User: The target is a 3'-5' exonuclease from Oceanospirillales: MKEKRLPPTKDQIALFTLFNGMTLEDIKQPVGVDELALALQDLLGSPFVGFDTESKPVFRKEQKSDGPHVVQLCTADTAYIFKLHDKETYSVISQVLGAAQVVKVGFGLQSDRSHIRRKFGVEIKGILDLDTVYRKLGYRRQLGVKAAVAVQFGQKFIKSKRVSTSNWSLPQLSDAQLLYAANDAFAALRILQGLEDKGHGQIVRELIC
The starting minibinder is: MLTRKERRKERKELKEILKKVLKFIIEQVEDVKEAIKEVKESLGSSSEEKELKKLIQSIQQLIFYLEDYLEIYEEYKAV

Folding the sequences together gives this model.
Amino acid sequence: MKEKRLPPTKDQIALFTLFNGMTLEDIKQPVGVDELALALQDLLGSPFVGFDTESKPVFRKEQKSDGPHVVQLCTADTAYIFKLHDKETYSVISQVLGAAQVVKVGFGLQSDRSHIRRKFGVEIKGILDLDTVYRKLGYRRQLGVKAAVAVQFGQKFIKSKRVSTSNWSLPQLSDAQLLYAANDAFAALRILQGLEDKGHGQIVRELIC
Amino acid sequence: MLTRKERRKERKELKEILKKVLKFIIEQVEDVKEAIKEVKESLGSSSEEKELKKLIQSIQQLIFYLEDYLEIYEEYKAV
């Protein structure tokens, strides 16, 4: 039995530099046929995209979420933020998520898979759940993006609780919401690259669904 | 019908949610105040409309938390 690995402690992470993420200039919110077509072409041409979703929070346990309200699909250079009140985005999202040659990379994607199936009627093809990769590497528990950034880069990834539990269904997202959403998806892609740089490419390939 | 123990647990859980939402309300009020300041500083400039839209978004976020607080509070009262 391999020795269990532990992520850096909270005290160790406090000394780390901040994750160097995407800026507002790196974020696109495609609207209209031409912008959506360009985003689709860019995303379909990428072998790996960072993937995440955001939902208007449910503060009561018994409520069902009507999310997702935002889908993030991120290339190495561009974070595409799709607001789902705009039905024109659905075709792009469905095509990218259903394209097996484009691997969707993220953390804890099982619930996202279920939400996407319910909302779009699409089976996501080509999934790499990074929690599964780190479990194969000997970590006892789900790491999530914060711990994985710390492990991979010796950096800290700040997540605002208030931003994560803000109203993601509004027509206009704040700058804080855009940066939050973009960097969740982008961090997954950066961590994948770091795993490959450290020689874990075989494990990564074995765990793509 | 909830038992006495289940009612106490439900009440405690709703109270904790109310505390969390109240904290978000307080923090969002500070964001609204900052957005107002930015509008004041942008008066007559090309960025004025952009700052007004940011202020509106910030107020919409505050209203969201306030409405959610009230809804949860109604549940809390009913337990």
């Amino acid at each position: 039995m391999k020795e269990k690995r532990l992520p850096p402690t909270k005290d160790q992470i406090a000394l780390f530099t901040l994750f160097n993420g995407m800026t507002l200039e790196d974020i696109k919110q495609p609207v209209g046929v031409d912008e959506l077509a360009l985003a689709l072409q860019d995303l379909l041409g990428s072998p790996f995209v960072g993937f995440d979703t955001e939902s208007k929070p449910v503060f009561r346990k018994e409520q069902k979420s009507d999310g997702p309200h935002v889908v993030q699909l991120c290339t190495a250079d561009t974070a595409y933020i799709f607001k789902l009140h705009d039905k024109e985005t659905y075709s792009v999202i469905s095509q990218v998520l259903g394209a097996a040659q484009v691997v969707k990379v993220g953390f804890g994607l099982q619930s996202d898979r279920s939400h996407i199936r319910r909302k779009f009627g699409v089976e996501i093809k080509g999934i790499l759940d990074l929690d599964t990769v780190y479990r194969k590497l000997g970590y006892r528990r789900q790491l999530g993006v914060k711990a994985a950034v710390a492990v991979q880069f010796g950096q800290k990834f700040i997540k605002s609780k208030r931003v994560s539990t803000s109203n993601w269904s509004l027509p206009q997202l704040s700058d804080a919401q855009l940066l939050y959403a973009a960097n969740d998806a982008f961090a997954a892609l950066r961590i994948l690259q770091g795993l490959e740089d450290k020689g874990h490419g075989q494990i990564v390939r074995e765990l793509i669904c | 019908m909830l038992t006495r123990k289940e009612r106490r647990k439900e009440r405690k859980e709703l109270k904790e949610i109310l505390k969390k939402v109240l904290k978000f309300i307080i923090e969002q009020v500070e964001d609204v105040k900052e957005a107002i300041k930015e509008v004041k500083e942008s008066l007559g400039s090309s960025s004025e409309e952009k700052e007004l839209k940011k202020l509106i978004q910030s107020i919409q976020q505050l209203i969201f938390y306030l409405e959610d607080y009230l809804e949860i509070y109604e549940e809390y009262k009913a337990v």

Where do they meet?

Reply: Two binder helices lie across the target's loop at Lys56 to Arg60 and its stretch from Lys161 to Gln177. All structures and binding effects here are predicted, not measured. Each trial edits the binder and is compared with the parent, the best design so far.

User: What happens with isoleucine in place of Phe24, arginine in place of Lys53, glutamate in place of Gln57 and alanine in place of Tyr65?

Reply: Predicted binding is greatly reduced. In the parent, Phe24 and Tyr65 both rest against target Arg162, Gln57 hydrogen-bonds to target Gln172 and Gln177, and Lys53 only grazes Gln172. Losing two rings may hollow out the interface, but the variant has no reliable pose to confirm that.

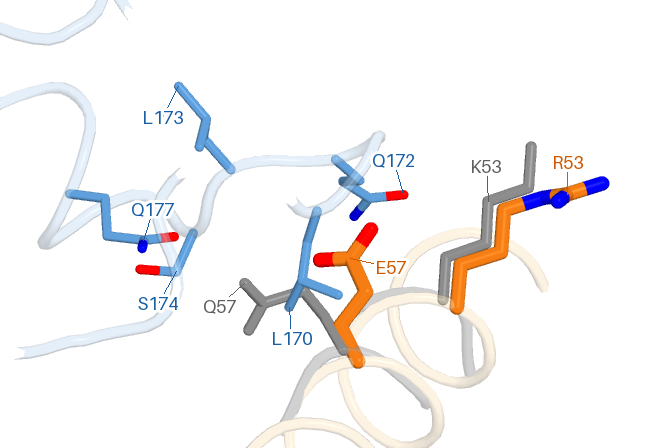
Binder Glu57 and Arg53, overlaid on the parent's pose near target Gln172 and Gln177, with old side chains gray, new ones orange and target residues blue. Dashes in these pictures mark polar contacts in a single prediction; some don't hold up in repeat predictions, and the text doesn't count them.

User: And isoleucine in place of Gln28, methionine in place of Phe64, tryptophan in place of Glu71 and valine in place of Ile72?

Reply: Again, predicted binding is sharply reduced, and the pose is uncertain. Isoleucine cannot make Gln28's hydrogen bond to target Arg162. Methionine lacks the ring that Phe64 sets against target Lys56, Pro57, Phe59 and Asn167. Either could contribute.

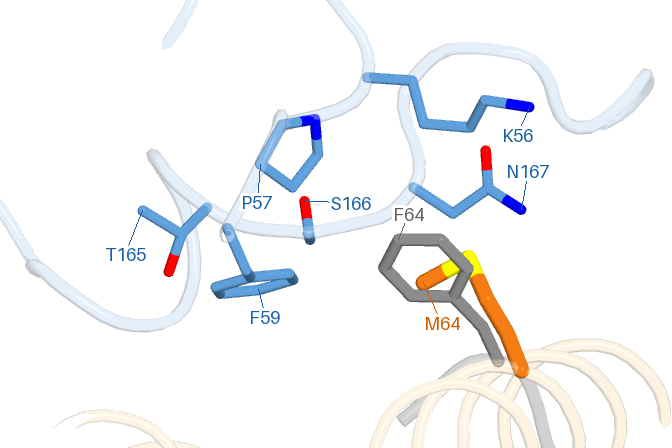
Methionine in place of binder Phe64, overlaid on the parent's pose near target Pro57 and Phe59.

User: What about tyrosine in place of Glu13, threonine in place of Gln57, leucine in place of Phe64 and glutamine in place of Glu71?

Reply: Predicted binding is reduced, with no dependable pose. Glu13 and Glu71 have little or no target contact in the parent, so the likelier causes are threonine's shorter reach and the missing ring at 64.

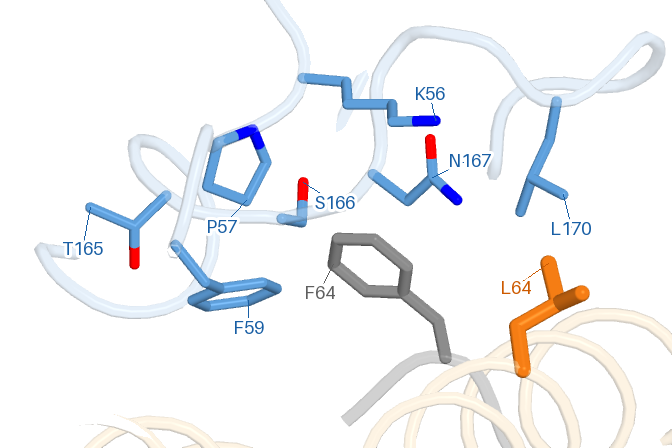
Leucine in place of binder Phe64, near target Pro57, Phe59 and Asn167.

User: Suppose we put leucine in place of Glu27, glutamate in place of Gln60, alanine in place of Tyr65 and arginine in place of Ile72?

Reply: That leaves predicted binding much reduced and the placement unclear. Leucine cannot keep Glu27's salt bridge to target Arg162. Charges also replace Gln60 and Ile72, which touch the target's hydrophobic Leu170 and Phe59. These effects cannot be separated from losing Tyr65.

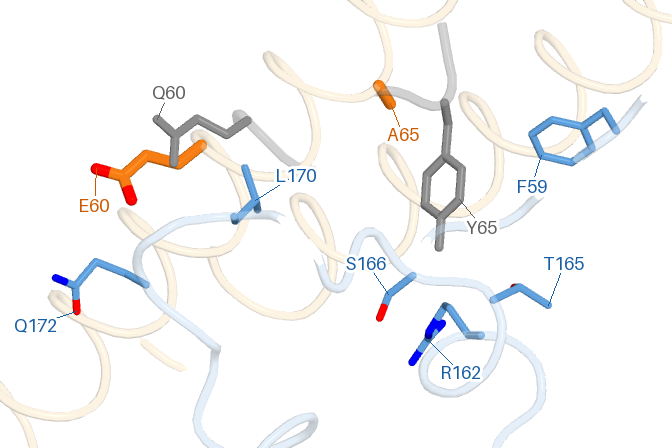
Binder Ala65 and Glu60, with target Phe59, Arg162 and Leu170.

User: How does asparagine in place of Glu38 do?

Reply: Predicted binding is essentially unchanged. Neither residue makes lasting contact with the target, and the edit is not kept.

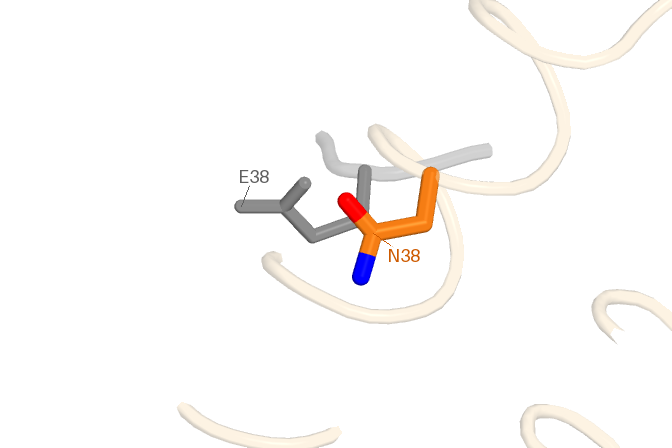
Asparagine in place of binder Glu38, with no target residue close enough to draw.

User: What of aspartate in place of Glu13, isoleucine in place of Val21, arginine in place of Glu27 and methionine in place of Ile72?

Reply: Predicted binding is strongly reduced. No trustworthy pose emerges, but reversing Glu27's charge would plausibly turn attraction to target Arg162 into repulsion. Val21 and Ile72 both touch target Phe59, so reshaping them may also matter.

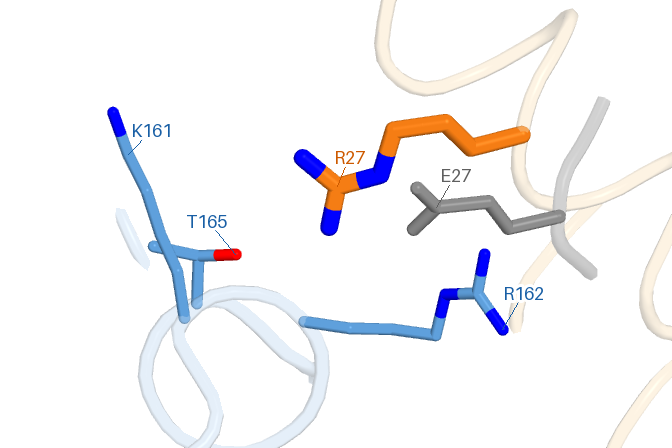
Arginine in place of binder Glu27, near target Lys161 and Arg162.

User: And isoleucine in place of Phe64, alone?

Reply: Predicted binding is greatly reduced by this single edit, and the pose becomes unreliable. Isoleucine is hydrophobic too, so the site around target Pro57 and Phe59 probably needs a broad, flat ring. That fits the methionine and leucine trials.

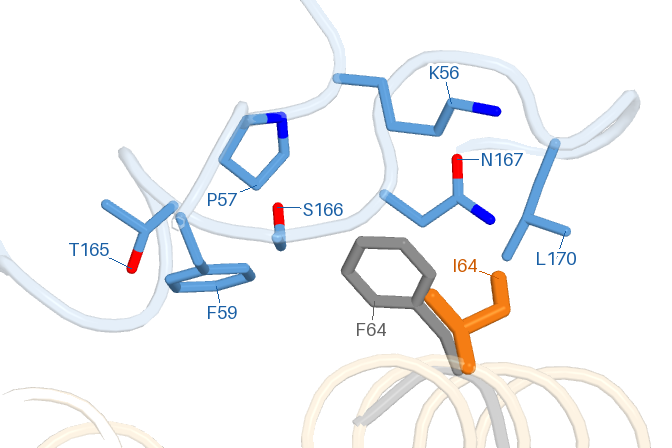
Isoleucine in place of binder Phe64, overlaid on the parent's pose near target Pro57 and Phe59.

User: What about glutamate in place of Phe24 with aspartate in place of Glu75?

Reply: Predicted binding is heavily reduced, without a settled pose. Phe24 lies against target Lys161 and Arg162, whose long side chains may favor a ring over an opposite charge. Aspartate might also fall short of Glu75's salt bridge to target Arg60.

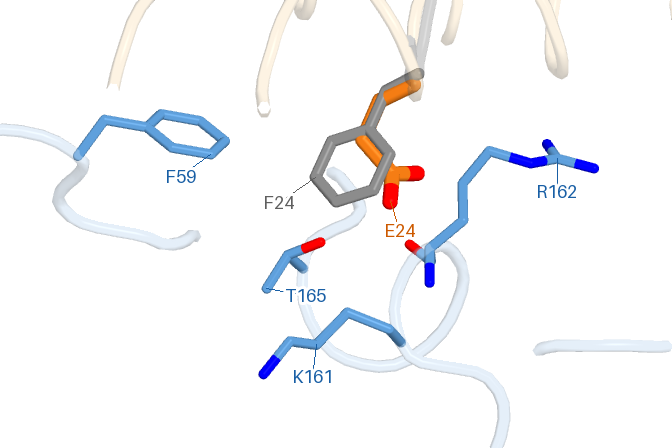
Glutamate in place of binder Phe24, overlaid on the parent's pose near target Lys161 and Arg162.

User: And arginine in place of Lys54 with asparagine in place of Gln61?

Reply: Though both edits are conservative, predicted binding is greatly reduced. Lys54 pairs with target Asp175, and Gln61 hydrogen-bonds to the backbone of target Asn167. These contacts may depend on side-chain length and shape, but the variant's pose is too uncertain to tell.

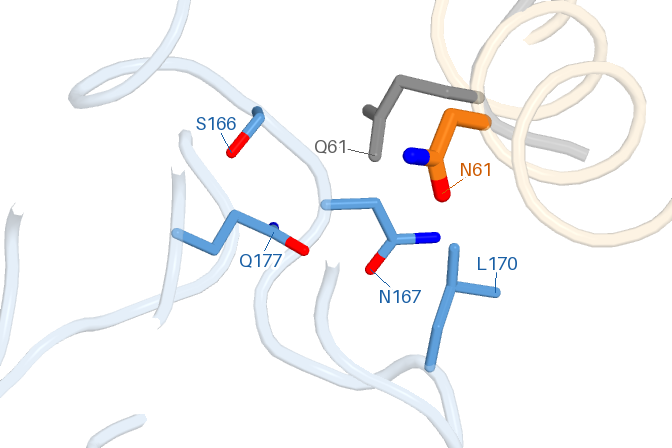
Asparagine in place of binder Gln61, overlaid on the parent's pose near target Ser166 and Asn167.

User: How about asparagine in place of Gln60 and threonine in place of Gln61?

Reply: Predicted binding is steeply reduced, again with no clear pose. The shorter side chains may miss target Leu170 and Asn167, and both suit a helix less well than glutamine.

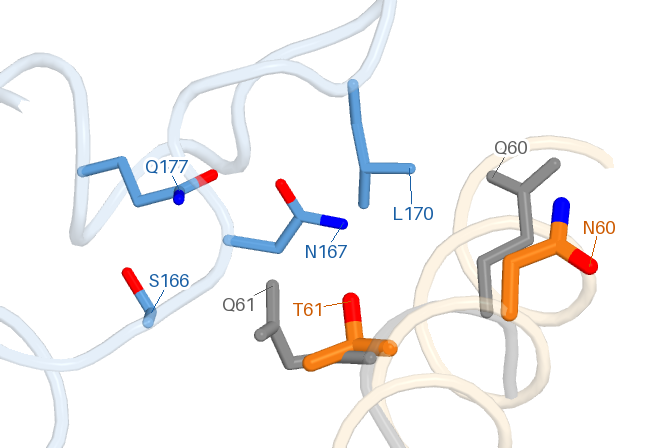
Binder Asn60 and Thr61, overlaid on the parent's pose near target Asn167 and Leu170.

User: What does isoleucine in place of Glu71 do?

Reply: Predicted binding is improved. Glu71 only brushes target Gln63, whereas isoleucine nestles against target Arg60, probably along the hydrocarbon part of its side chain. This variant becomes the parent.

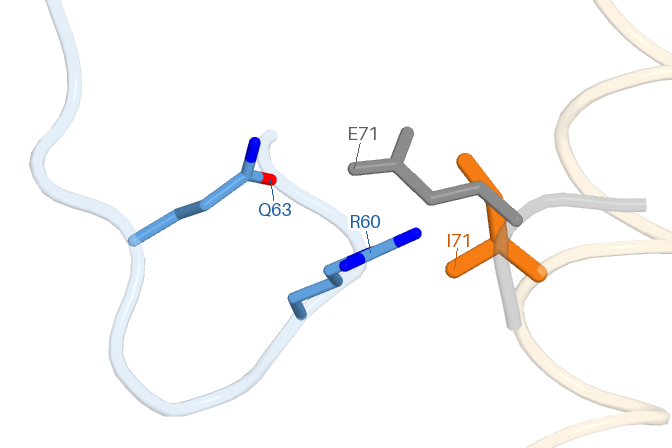
Isoleucine in place of binder Glu71, with target Arg60 and Gln63.

User: And serine in place of Asp68 with glutamine in place of Glu75?

Reply: Together they leave predicted binding improved, and both are kept. In this parent, Glu75 hardly reaches target Arg60. Glutamine leans on it and hydrogen-bonds to the backbone of target Phe59 and Lys61, as its amide can donate hydrogen bonds. Serine keeps Asp68's contact with Phe59 while removing a charge beside that ring, and binder Tyr65 gains packing against target Thr165. Either edit could be responsible.

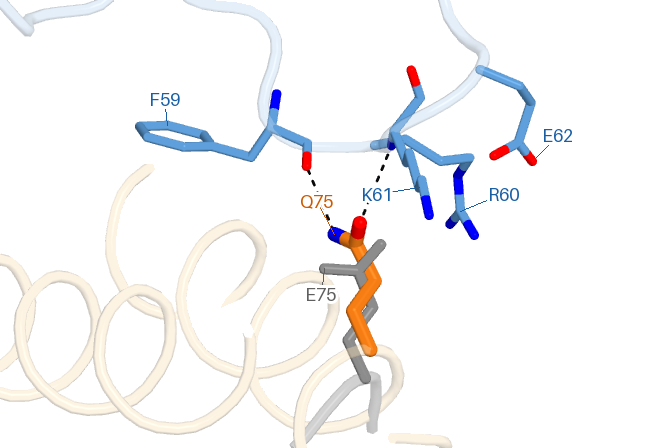
Glutamine in place of binder Glu75, with target Phe59, Arg60 and Lys61.

User: What about phenylalanine in place of Tyr65?

Reply: Predicted binding is about unchanged, so tyrosine stays. The hydrogen bonds to the backbone of target Arg162 and Thr165 disappear, but the ring still sits against Arg162 and Ser166. The ring seems to matter more than the hydroxyl, consistent with both alanine trials.

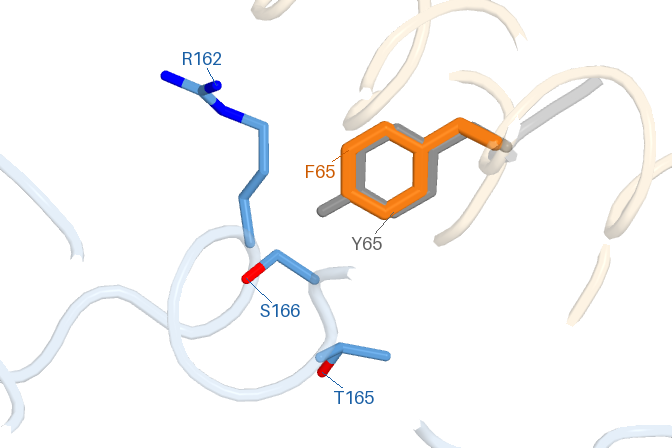
Phenylalanine in place of binder Tyr65, with target Arg162, Thr165 and Ser166.

User: And lysine in place of Leu43, tryptophan in place of Phe64, valine in place of Ser68 and glutamate in place of Lys77?

Reply: Predicted binding is improved, and all four edits carry forward. Tryptophan keeps Phe64's contacts and adds a hydrogen bond to the backbone of target Thr165. Valine offers target Phe59 a more hydrophobic partner, while positions 43 and 77 have no stable target contact. The changes at 64 and 68 may outweigh two losses: binder Glu10's salt bridge to target Lys61, and Tyr65's packing against Thr165. No edit is isolated, however.

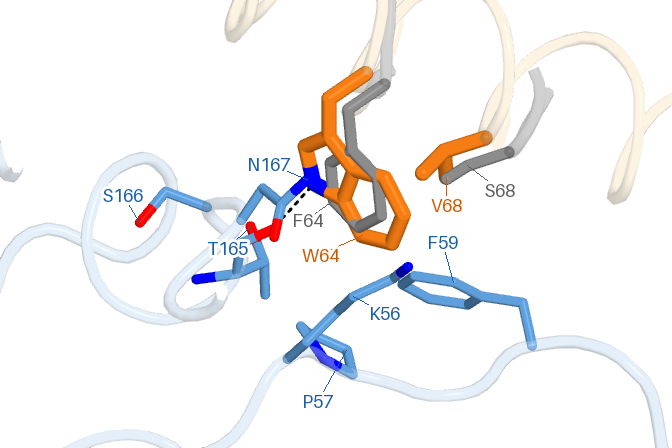
Binder Trp64 and Val68, with target Pro57, Phe59 and Thr165.

User: How does asparagine in place of Gln57 fare?

Reply: Predicted binding is effectively unchanged, and glutamine stays. Asparagine loses touch with target Ser174 and Gln177 but keeps the packing and backbone hydrogen bond at Gln172, which may be enough.

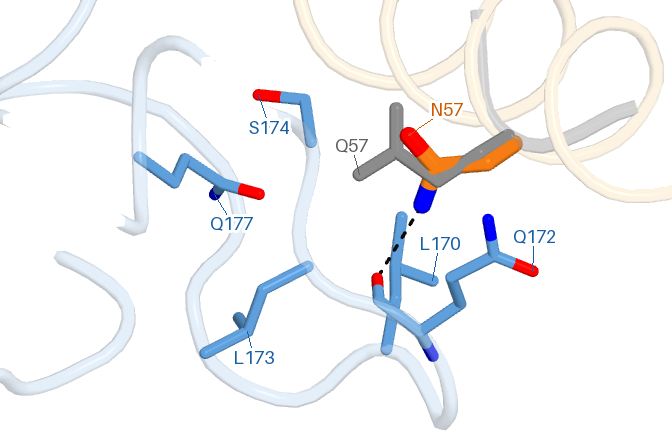
Asparagine in place of binder Gln57, with target Gln172, Ser174 and Gln177.

User: Which design is best overall?

Reply: The one carrying Lys43, Trp64, Val68, Ile71, Gln75 and Glu77, whose predicted binding is greatly improved over the start, with a confidently modelled interface.

Its sequence is: MLTRKERRKERKELKEILKKVLKFIIEQVEDVKEAIKEVKESKGSSSEEKELKKLIQSIQQLIWYLEVYLIIYEQYEAV

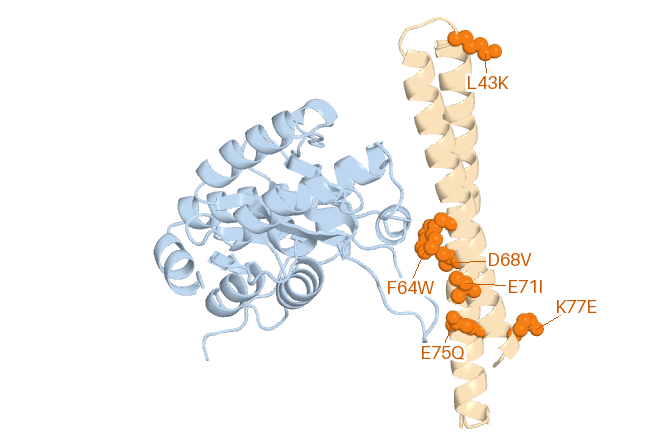
The final complex, with the target pale blue, the binder pale orange and side chains that differ from the start as orange spheres.

User: So what does this target want from a binder?

Reply: The predictions favor a large aromatic at binder position 64, against target Pro57 and Phe59. They also favor hydrophobic side chains at 68, 71 and 72 around target Phe59 and Arg60, with glutamine at 75 reaching that loop's backbone.

Around target Arg162, the favored design has rings at 24 and 65, acids at 27 and 31, and glutamine at 28. Further along, it keeps lysine at 54 for target Asp175, an amide at 57 for Gln172, and glutamines at 60 and 61 for Leu170 and Asn167.

The clearest thing to avoid is an aliphatic side chain at 64. Removing the other rings, placing positive charge at 27 and shortening Gln61 also look unfavorable, though those edits only appear in combinations.